Scientist: What surface does this nanobody cover on its target, a nucleotidyltransferase domain-containing protein from Pseudomonadota?

Colleague: A helix rich in hydrophobic side chains, the loop leading into it, and a neighbouring strand and turn. All structures and binding effects here are computed, not measured.

Scientist: The target sequence is: MDINEIRDVVLAWAKTEELLLKVWLFGSRVRGTERSDSDIDIAVEVQTLAGDSSAWTTFMFEKPRLQKAIEALLPMEVQLEWYGGPEETPTIHAALFERSMLIYERA

The starting nanobody, our first reference, is: QVQLAETGGGLVQPGGARTLSCAASESISRFRRSGWYRQAPGKPRELVAEISSDGSIKYGDSLKGRFTISRDNAANTVNLQMNNLAPEDTALYYCNAFNMKGDKPYGYWGQGTQVTVSS

The two are predicted to dock like this:
Amino acid sequence: MDINEIRDVVLAWAKTEELLLKVWLFGSRVRGTERSDSDIDIAVEVQTLAGDSSAWTTFMFEKPRLQKAIEALLPMEVQLEWYGGPEETPTIHAALFERSMLIYERA
Amino acid sequence: QVQLAETGGGLVQPGGARTLSCAASESISRFRRSGWYRQAPGKPRELVAEISSDGSIKYGDSLKGRFTISRDNAANTVNLQMNNLAPEDTALYYCNAFNMKGDKPYGYWGQGTQVTVSS
């Protein structure tokens, strides 16, 4: 499955998930340095659900469900990462701004 | 692997009080945030109280000052004092302890303790 096919699957999934604000692909498959068994790196920015203390907390509660759902649609392992902005997630921030595909943004 | 165990639940009369305790198998003071959530059947989870590593406290919006969270680092517990309980407070109460490793959040939840306020 090439990066364009992965993008289309992830975009369709993202549209089904109301808590997702933005979704990126990044890592070796976006850089073109992947092996055939490489994972796909997916970063998400999420809403804070009502009753949760922060977006961080919402991601903690929802990650197992989100991970299972997207892994069911793809043939490779998924690394699902939370993006909390440049201050909370500086390493993810740098990776996304260096080289990534923003594939979904909620209107 | 951290284990969290809640105690103090049970049946209580309206207007009554309860103290819930969350015992951690490791030092609770190492976690950026620890506290209590609750969930009633058919309702979304909601924050009850959260204490951060710097001692700052956040309460859920619906509690109106009736609940107090405290952390006992010597006993390795996070405690929730609940006063003036009402039927709307009936829920499964569970504690959590959350942290970050680099950019990756991680955490643990207890199994929960039921608090039931009779009508």
């Amino acid at each position: 499955m090439d990066i364009n096919e992965i993008r289309d699957v992830v975009l369709a999934w993202a549209k089904t998930e109301e808590l997702l604000l933005k979704v990126w692909l990044f890592g070796s498959r976006v850089r073109g340095t992947e092996r055939s068994d490489s994972d796909i790196d997916i970063a998400v920015e999420v809403q804070t659900l009502a009753g949760d203390s922060s977006a961080w907390t919402t991601f903690m509660f929802e990650k197992p469900r989100l991970q299972k759902a997207i892994e069911a649609l793809l043939p490779m392992e998924v690394q699902l990462e939370w993006y909390g902005g440049p201050e909370e997630t500086p390493t993810i921030h740098a990776a996304l701004f260096e080289r990534s595909m923003l594939i979904y943004e909620r209107a | 692997q951290v284990q969290l165990a809640e105690t103090g639940g049970g049946l209580v009369q309206p207007g009554g009080a309860r103290t819930l305790s969350c015992a951690a198998s490791e030092s609770i003071s190492r976690f950026r945030r620890s506290g209590w959530y609750r969930q009633a059947p058919g309702k979304p989870r909601e924050l009850v109280a959260e204490i951060s590593s710097d001692g700052s406290i956040k309460y859920g919006d619906s509690l109106k000052g009736r609940f107090t969270i405290s952390r006992d680092n010597a006993a390795n517990t996070v405690n929730l004092q609940m006063n003036n309980l009402a039927p709307e407070d009936t829920a499964l109460y569970y504690c959590n302890a959350f942290n970050m490793k680099g950019d990756k959040p991680y955490g643990y939840w207890g199994q929960g303790t039921q608090v039931t306020v009779s009508s």

Colleague: Numbering runs sequentially along each chain, with no antibody scheme. The binder's framework meets target residues Gly51 to Ser53 and Phe61, while its CDR3 loop reaches from target Trp56 across to Glu81 and Ile92.

Scientist: The first round is Lys58Arg + Asp103Asn + Gly107Leu. Binder Lys58, in CDR2, hydrogen-bonds to the backbone of target Ser53. In CDR3, Asp103 bonds to the backbone of target Thr91 and Ile92, and Gly107 grazes target Met60. If built, would this variant beat the reference?

Colleague: Probably not; it is predicted to fall far short. No reliable pose emerges, so the contacts cannot tell us which substitution is responsible.

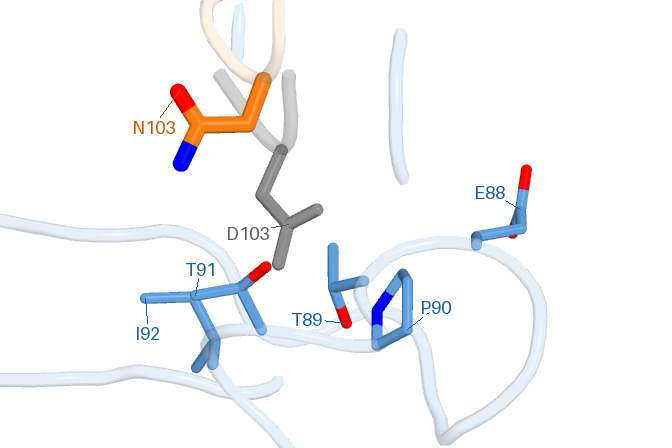
Asp103Asn, laid onto the earlier pose near target Thr89, Thr91 and Ile92, with the old side chain gray, the new one orange and target residues blue. Dashes in these pictures mark polar contacts in a single prediction; a bond that most other predictions lack is treated as absent in the text.

Scientist: Next is Arg33Leu, in CDR1. The arginine hydrogen-bonds to target Ser54 and rests on Trp56. Is that an improvement?

Colleague: Yes, a predicted improvement, and it becomes the reference. Leucine gives up the hydrogen bond but stays against target Trp56. A compact hydrocarbon may suit that ring better than a long, charged side chain.

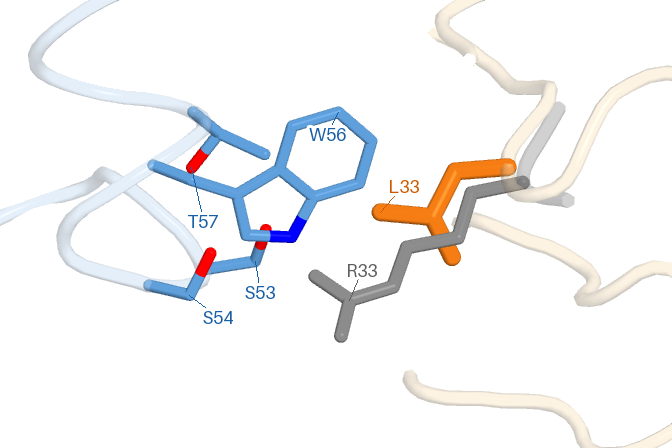
Arg33Leu beside target Ser54 and Trp56.

Scientist: Binder Phe98, in CDR3, now lies against target Trp56, Thr57, Met60 and Phe61. Does Phe98Tyr disrupt association?

Colleague: Yes, the modelled association weakens, so phenylalanine stays. Tyrosine keeps the other contacts but loses target Phe61. Its hydroxyl is probably awkward in this largely nonpolar patch.

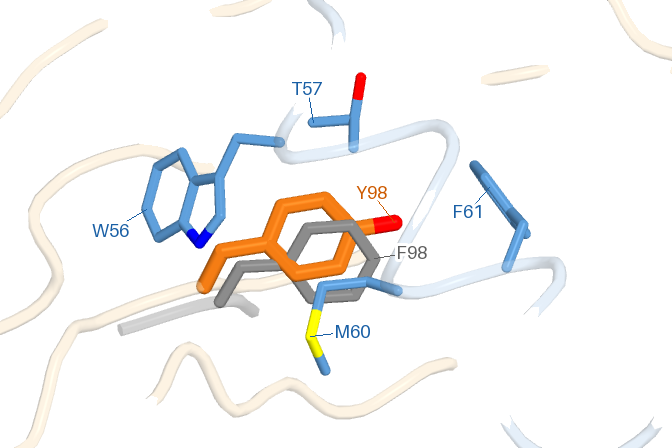
Phe98Tyr among target Trp56, Thr57, Met60 and Phe61.

Scientist: Then Phe98Leu + Met100Val + Pro105Trp, all in CDR3. Besides the Phe98 patch, this involves Met100, on target Trp56 and Trp82, and Pro105, which touches both of those plus Phe59 and Met60. Will it bind worse?

Colleague: Yes, far worse in the prediction. Leucine holds only target Trp56, valine finds no lasting partner, and tryptophan trades target Phe59 and Met60 for Glu88. Thinner coverage of the helix is a plausible cause, though the blame cannot be divided.

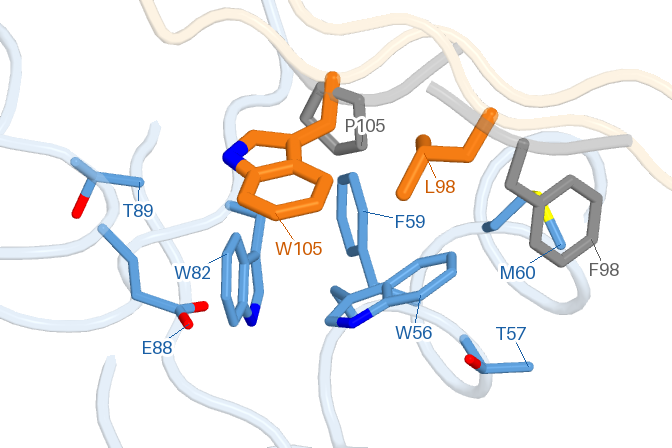
Pro105Trp and Phe98Leu with target Trp56, Phe59, Met60, Trp82 and Glu88.

Scientist: Is Pro105Trp alone, replacing the proline amid those hydrophobic target residues, an upgrade?

Colleague: No, a predicted downgrade. Tryptophan touches target Trp56 and Met60 but misses Phe59 and Trp82. Binder Phe98 also loses target Phe61, and binder Arg32 its salt bridge to target Glu88. The large ring seems to displace its neighbours.

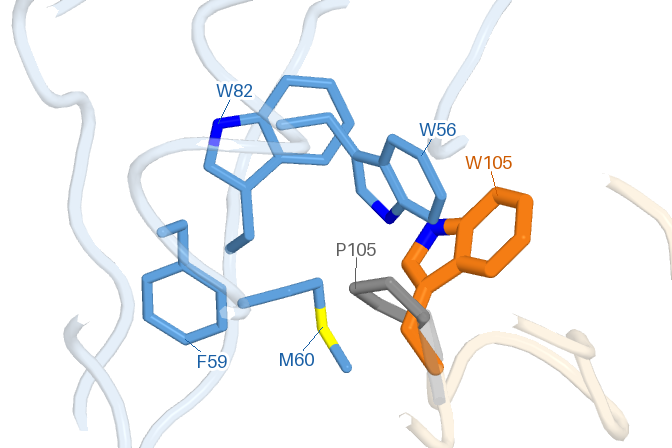
Pro105Trp near target Trp56, Phe59, Met60 and Trp82.

Scientist: With Pro105Ser at the same site, does binding improve over the reference?

Colleague: Yes, computed binding improves, and serine is carried forward. It hydrogen-bonds to target Trp56 and still touches Met60, while its backbone bonds to target Lys63 and Glu81. Proline has no backbone NH, so replacing it frees a donor. That and the hydroxyl likely outweigh the salt bridge lost between binder Lys104 and target Glu81.

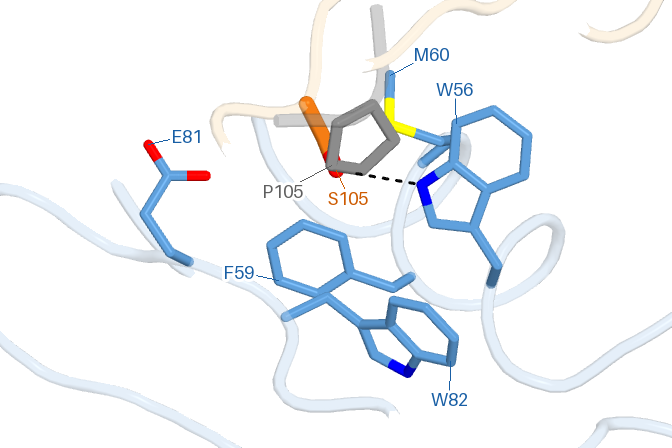
Pro105Ser with target Trp56, Met60 and Glu81.

Scientist: Now Arg32Val + Lys58Gln + Phe98Met. Binder Arg32, in CDR1, touches target Trp56 and pairs with Glu88; binder Lys58 bonds to target Ser53, and Phe98 sits on the helix. Would this outdo the reference?

Colleague: Probably not; it is expected to fall short. Valine loses the salt bridge, glutamine touches target Ser53 without the hydrogen bond, and methionine misses target Phe61. Any of these could matter.

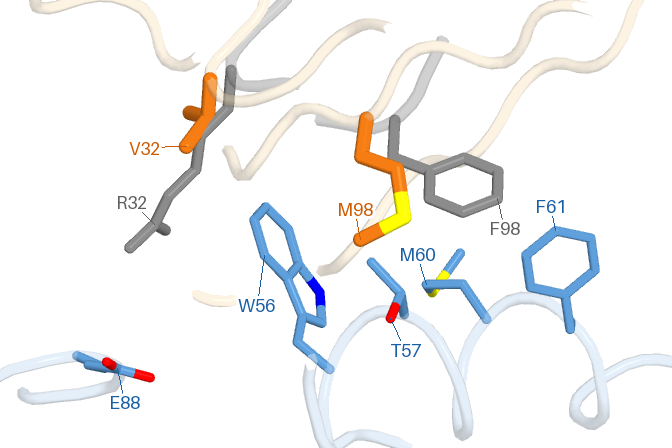
Phe98Met and Arg32Val with target Trp56, Met60, Phe61 and Glu88.

Scientist: Binder Asn99, in CDR3, only brushes target Trp56. Is Asn99Gly an improvement?

Colleague: No, it is predicted to be on par, and the reference stands. Glycine brushes the same residue, suggesting that the asparagine side chain contributes little.

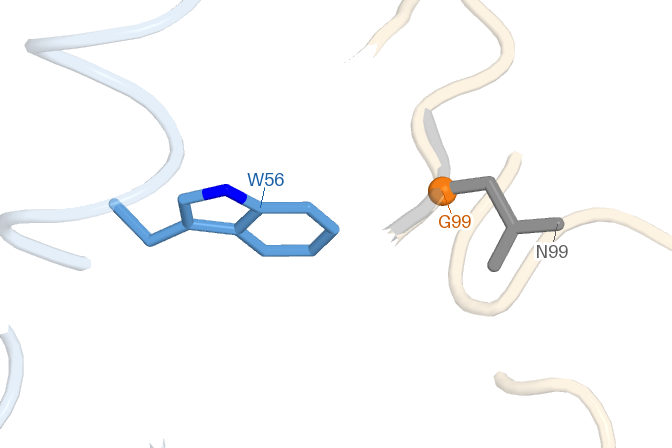
Asn99Gly near target Trp56.

Scientist: Back to binder Phe98, spanning target Trp56 to Phe61. Does Phe98Thr disrupt association?

Colleague: Yes, severely in the model. Threonine keeps only target Trp56 and Met60, and binder Tyr37 loses a hydrogen bond to target Ser53. The short, branched side chain apparently cannot fill the ring's space.

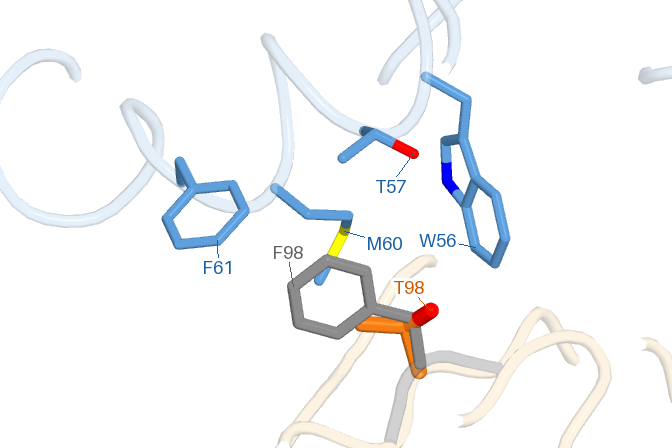
Phe98Thr facing target Trp56, Thr57, Met60 and Phe61.

Scientist: And is Phe98Asn, on that same patch, going to bind worse?

Colleague: Yes, much worse by prediction. The contacts mirror threonine's, with target Thr57 and Phe61 out of reach. A small polar amide is presumably a poor match for this surface.

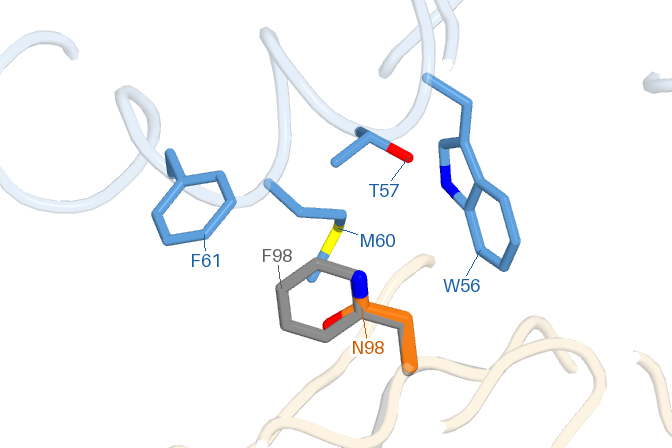
Phe98Asn facing target Trp56, Thr57, Met60 and Phe61.

Scientist: Next, Asp103Phe + Ser105Ala + Tyr106Asn, in CDR3. Asp103 bonds to the backbone of target Thr91 and Ile92, Ser105 to target Trp56, Lys63 and Glu81, and Tyr106 skims target Met60. An upgrade?

Colleague: No, a computed downgrade. Phenylalanine reaches target Phe26 and Glu81 but cannot make aspartate's hydrogen bonds. Alanine keeps its backbone bonds and loses the one to target Trp56, while asparagine still skims Met60. The missing polar contacts may explain it, but no substitution is isolated.

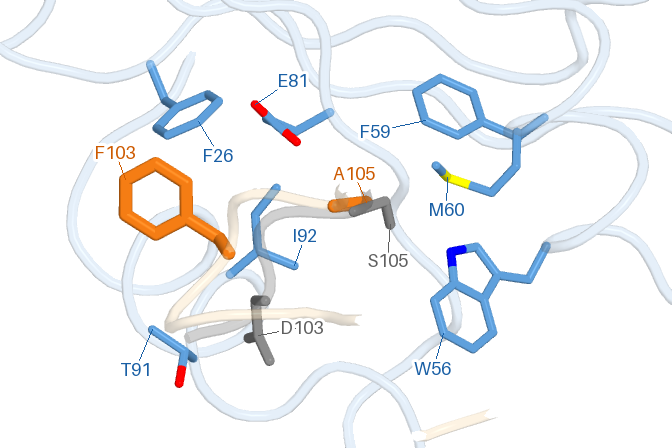
Ser105Ala and Asp103Phe with target Phe26, Trp56, Glu81, Thr91 and Ile92.

Scientist: Then Asn96Asp + Lys104Arg + Ser105Gln. In CDR3, Asn96 touches target Phe61, Lys104 leans on target Glu81, and Ser105 makes the bonds just described. Compared with the reference, does binding improve?

Colleague: Yes, predicted binding improves, and all three enter the reference. Aspartate stays on target Phe61, and arginine hydrogen-bonds to target Gln79. Glutamine keeps serine's bonds and adds one to the backbone of target Trp82. Binder Asp103 also gains a backbone bond to target Gln79, and binder Tyr37 a bond to target Thr57. CDR3 seems better fastened to the strand, though the credit belongs to the set.

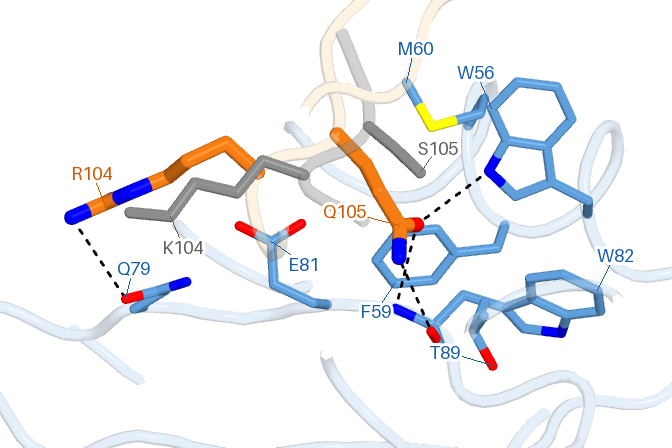
Ser105Gln and Lys104Arg with target Trp56, Gln79, Glu81 and Trp82.

Scientist: Binder Phe98 still covers the same helix patch. Would Phe98Ser beat this reference?

Colleague: Probably not; it is modelled as far weaker. Serine touches only target Trp56, and those new bonds from binder Tyr37 and Asp103 disappear. Removing the ring seems to loosen the wider interface.

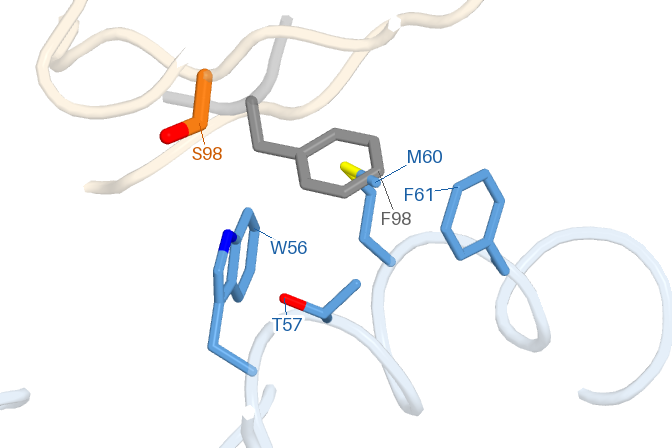
Phe98Ser facing target Trp56, Thr57, Met60 and Phe61.

Scientist: Consider Asp96Asn + Gly102Arg + Gly107Ala. Binder Asp96 touches target Phe61, while the CDR3 glycines just graze target Thr91 and Met60, respectively. An improvement?

Colleague: No, a large predicted step backward. Asparagine loses steady contact, arginine hardly meets target Thr91, and alanine settles on Met60. Binder Asp103 loses its bond to target Gln79. The loop may need glycine's flexibility, but the reversal at 96 could also be responsible.

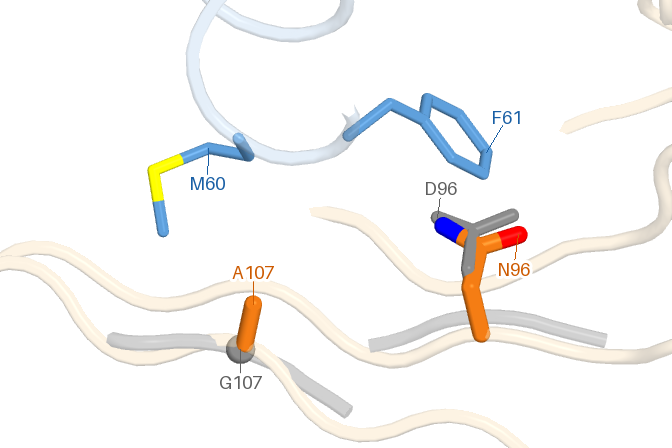
Gly107Ala and Asp96Asn beside target Met60 and Phe61.

Scientist: Binder Tyr106 has only that glancing contact with target Met60. Does Tyr106Asn alone disrupt association?

Colleague: Yes, the computed association is greatly weakened. Asparagine's contact is just as faint, so direct contacts don't explain it. Elsewhere, the binder's bonds from Tyr37 to target Thr57 and from Asp103 to target Gln79 vanish. The tyrosine may support the shape of CDR3.

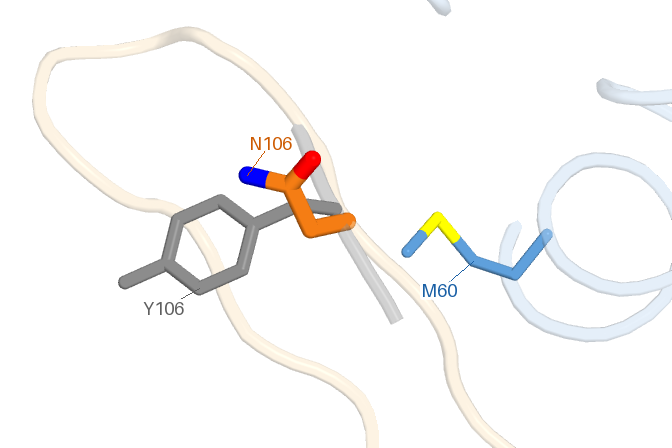
Tyr106Asn near target Met60.

Scientist: Now Lys58Gly + Gln105Asn + Tyr106Met. Binder Lys58 holds target Ser53, Gln105 links target Trp56 and Lys63 with Glu81 and Trp82, and Tyr106 skims target Met60. Will it bind worse?

Colleague: Yes, it is expected to be far worse, and no dependable pose is found. Losing the lysine, shortening the amide or removing the ring could each contribute.

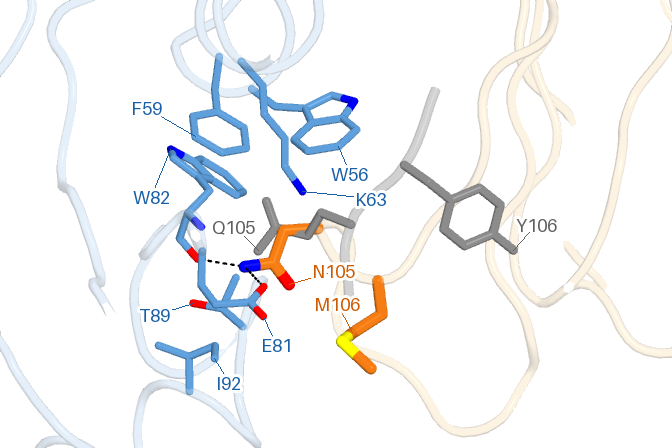
Gln105Asn and Tyr106Met near target Trp56, Lys63, Glu81 and Trp82.

Scientist: What about Asn99Ser + Tyr106Ile + Gly107Tyr? Binder Asn99 brushes target Trp56, and the other two brush target Met60. Is that an upgrade?

Colleague: No, a steep predicted downgrade, again without a trustworthy pose. Since 99 tolerated glycine earlier, suspicion falls on 106 and 107, but that is only inference.

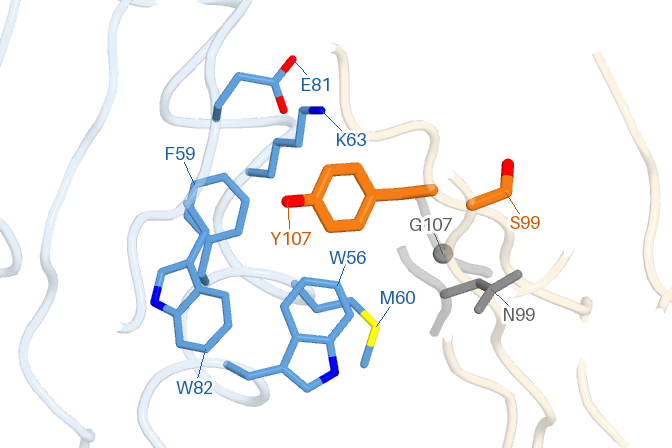
Gly107Tyr and Asn99Ser near target Trp56, Phe59 and Met60.

Scientist: Binder Met100 lies against target Trp56 and Thr89. With Met100Tyr, does binding improve over the reference?

Colleague: No, modelled binding declines, so methionine stays. Tyrosine keeps both contacts and adds a hydrogen bond to the backbone of target Glu88, which leaves the decline unexplained. Perhaps a flexible side chain fits more easily.

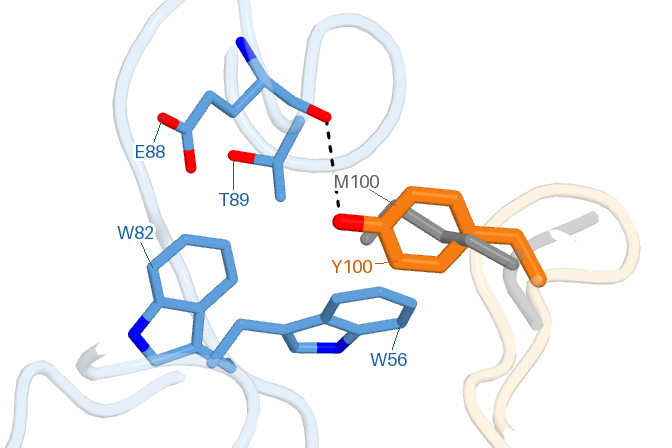
Met100Tyr with target Trp56, Glu88 and Thr89.

Scientist: Which design comes out best overall?

Colleague: The one carrying Arg33Leu + Asn96Asp + Lys104Arg + Pro105Gln. It is predicted to bind far better than the start, with a confidently modelled interface. Its sequence is: QVQLAETGGGLVQPGGARTLSCAASESISRFRLSGWYRQAPGKPRELVAEISSDGSIKYGDSLKGRFTISRDNAANTVNLQMNNLAPEDTALYYCDAFNMKGDRQYGYWGQGTQVTVSS

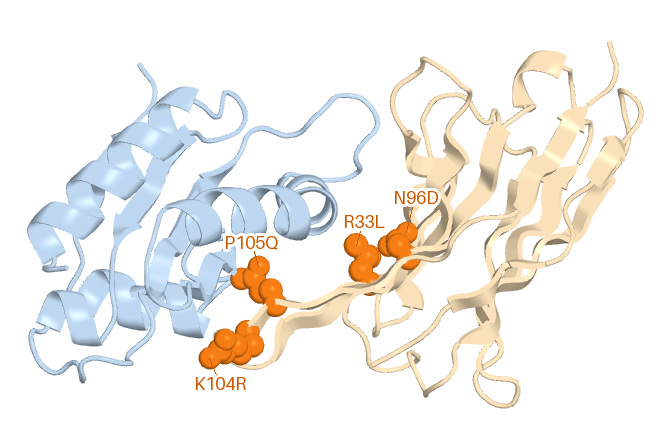
The final complex, with the target pale blue, the binder pale orange and side chains that differ from the start as orange spheres.

Scientist: So what does this target want from a binder?

Colleague: The predictions favor nonpolar cover on the helix and hydrogen bonds along the strand. Binder Phe98 spans target Trp56, Thr57, Met60 and Phe61, with Leu33 and Met100 also against Trp56. Binder position 105 favors a polar residue with a free backbone NH. Glutamine there, together with Asp96 and Arg104, does best, engaging target Gln79, Glu81 and Trp82. The binder's Tyr37, Arg45, Leu47, Glu50 and Lys58 hold the target loop around Asp52 and Ser53, though none is varied alone.

The predictions argue against anything smaller or more polar at binder position 98, tryptophan at 105 and tyrosine at 100. They also favor keeping Tyr106 and, less certainly, Gly107, despite how little either touches the target.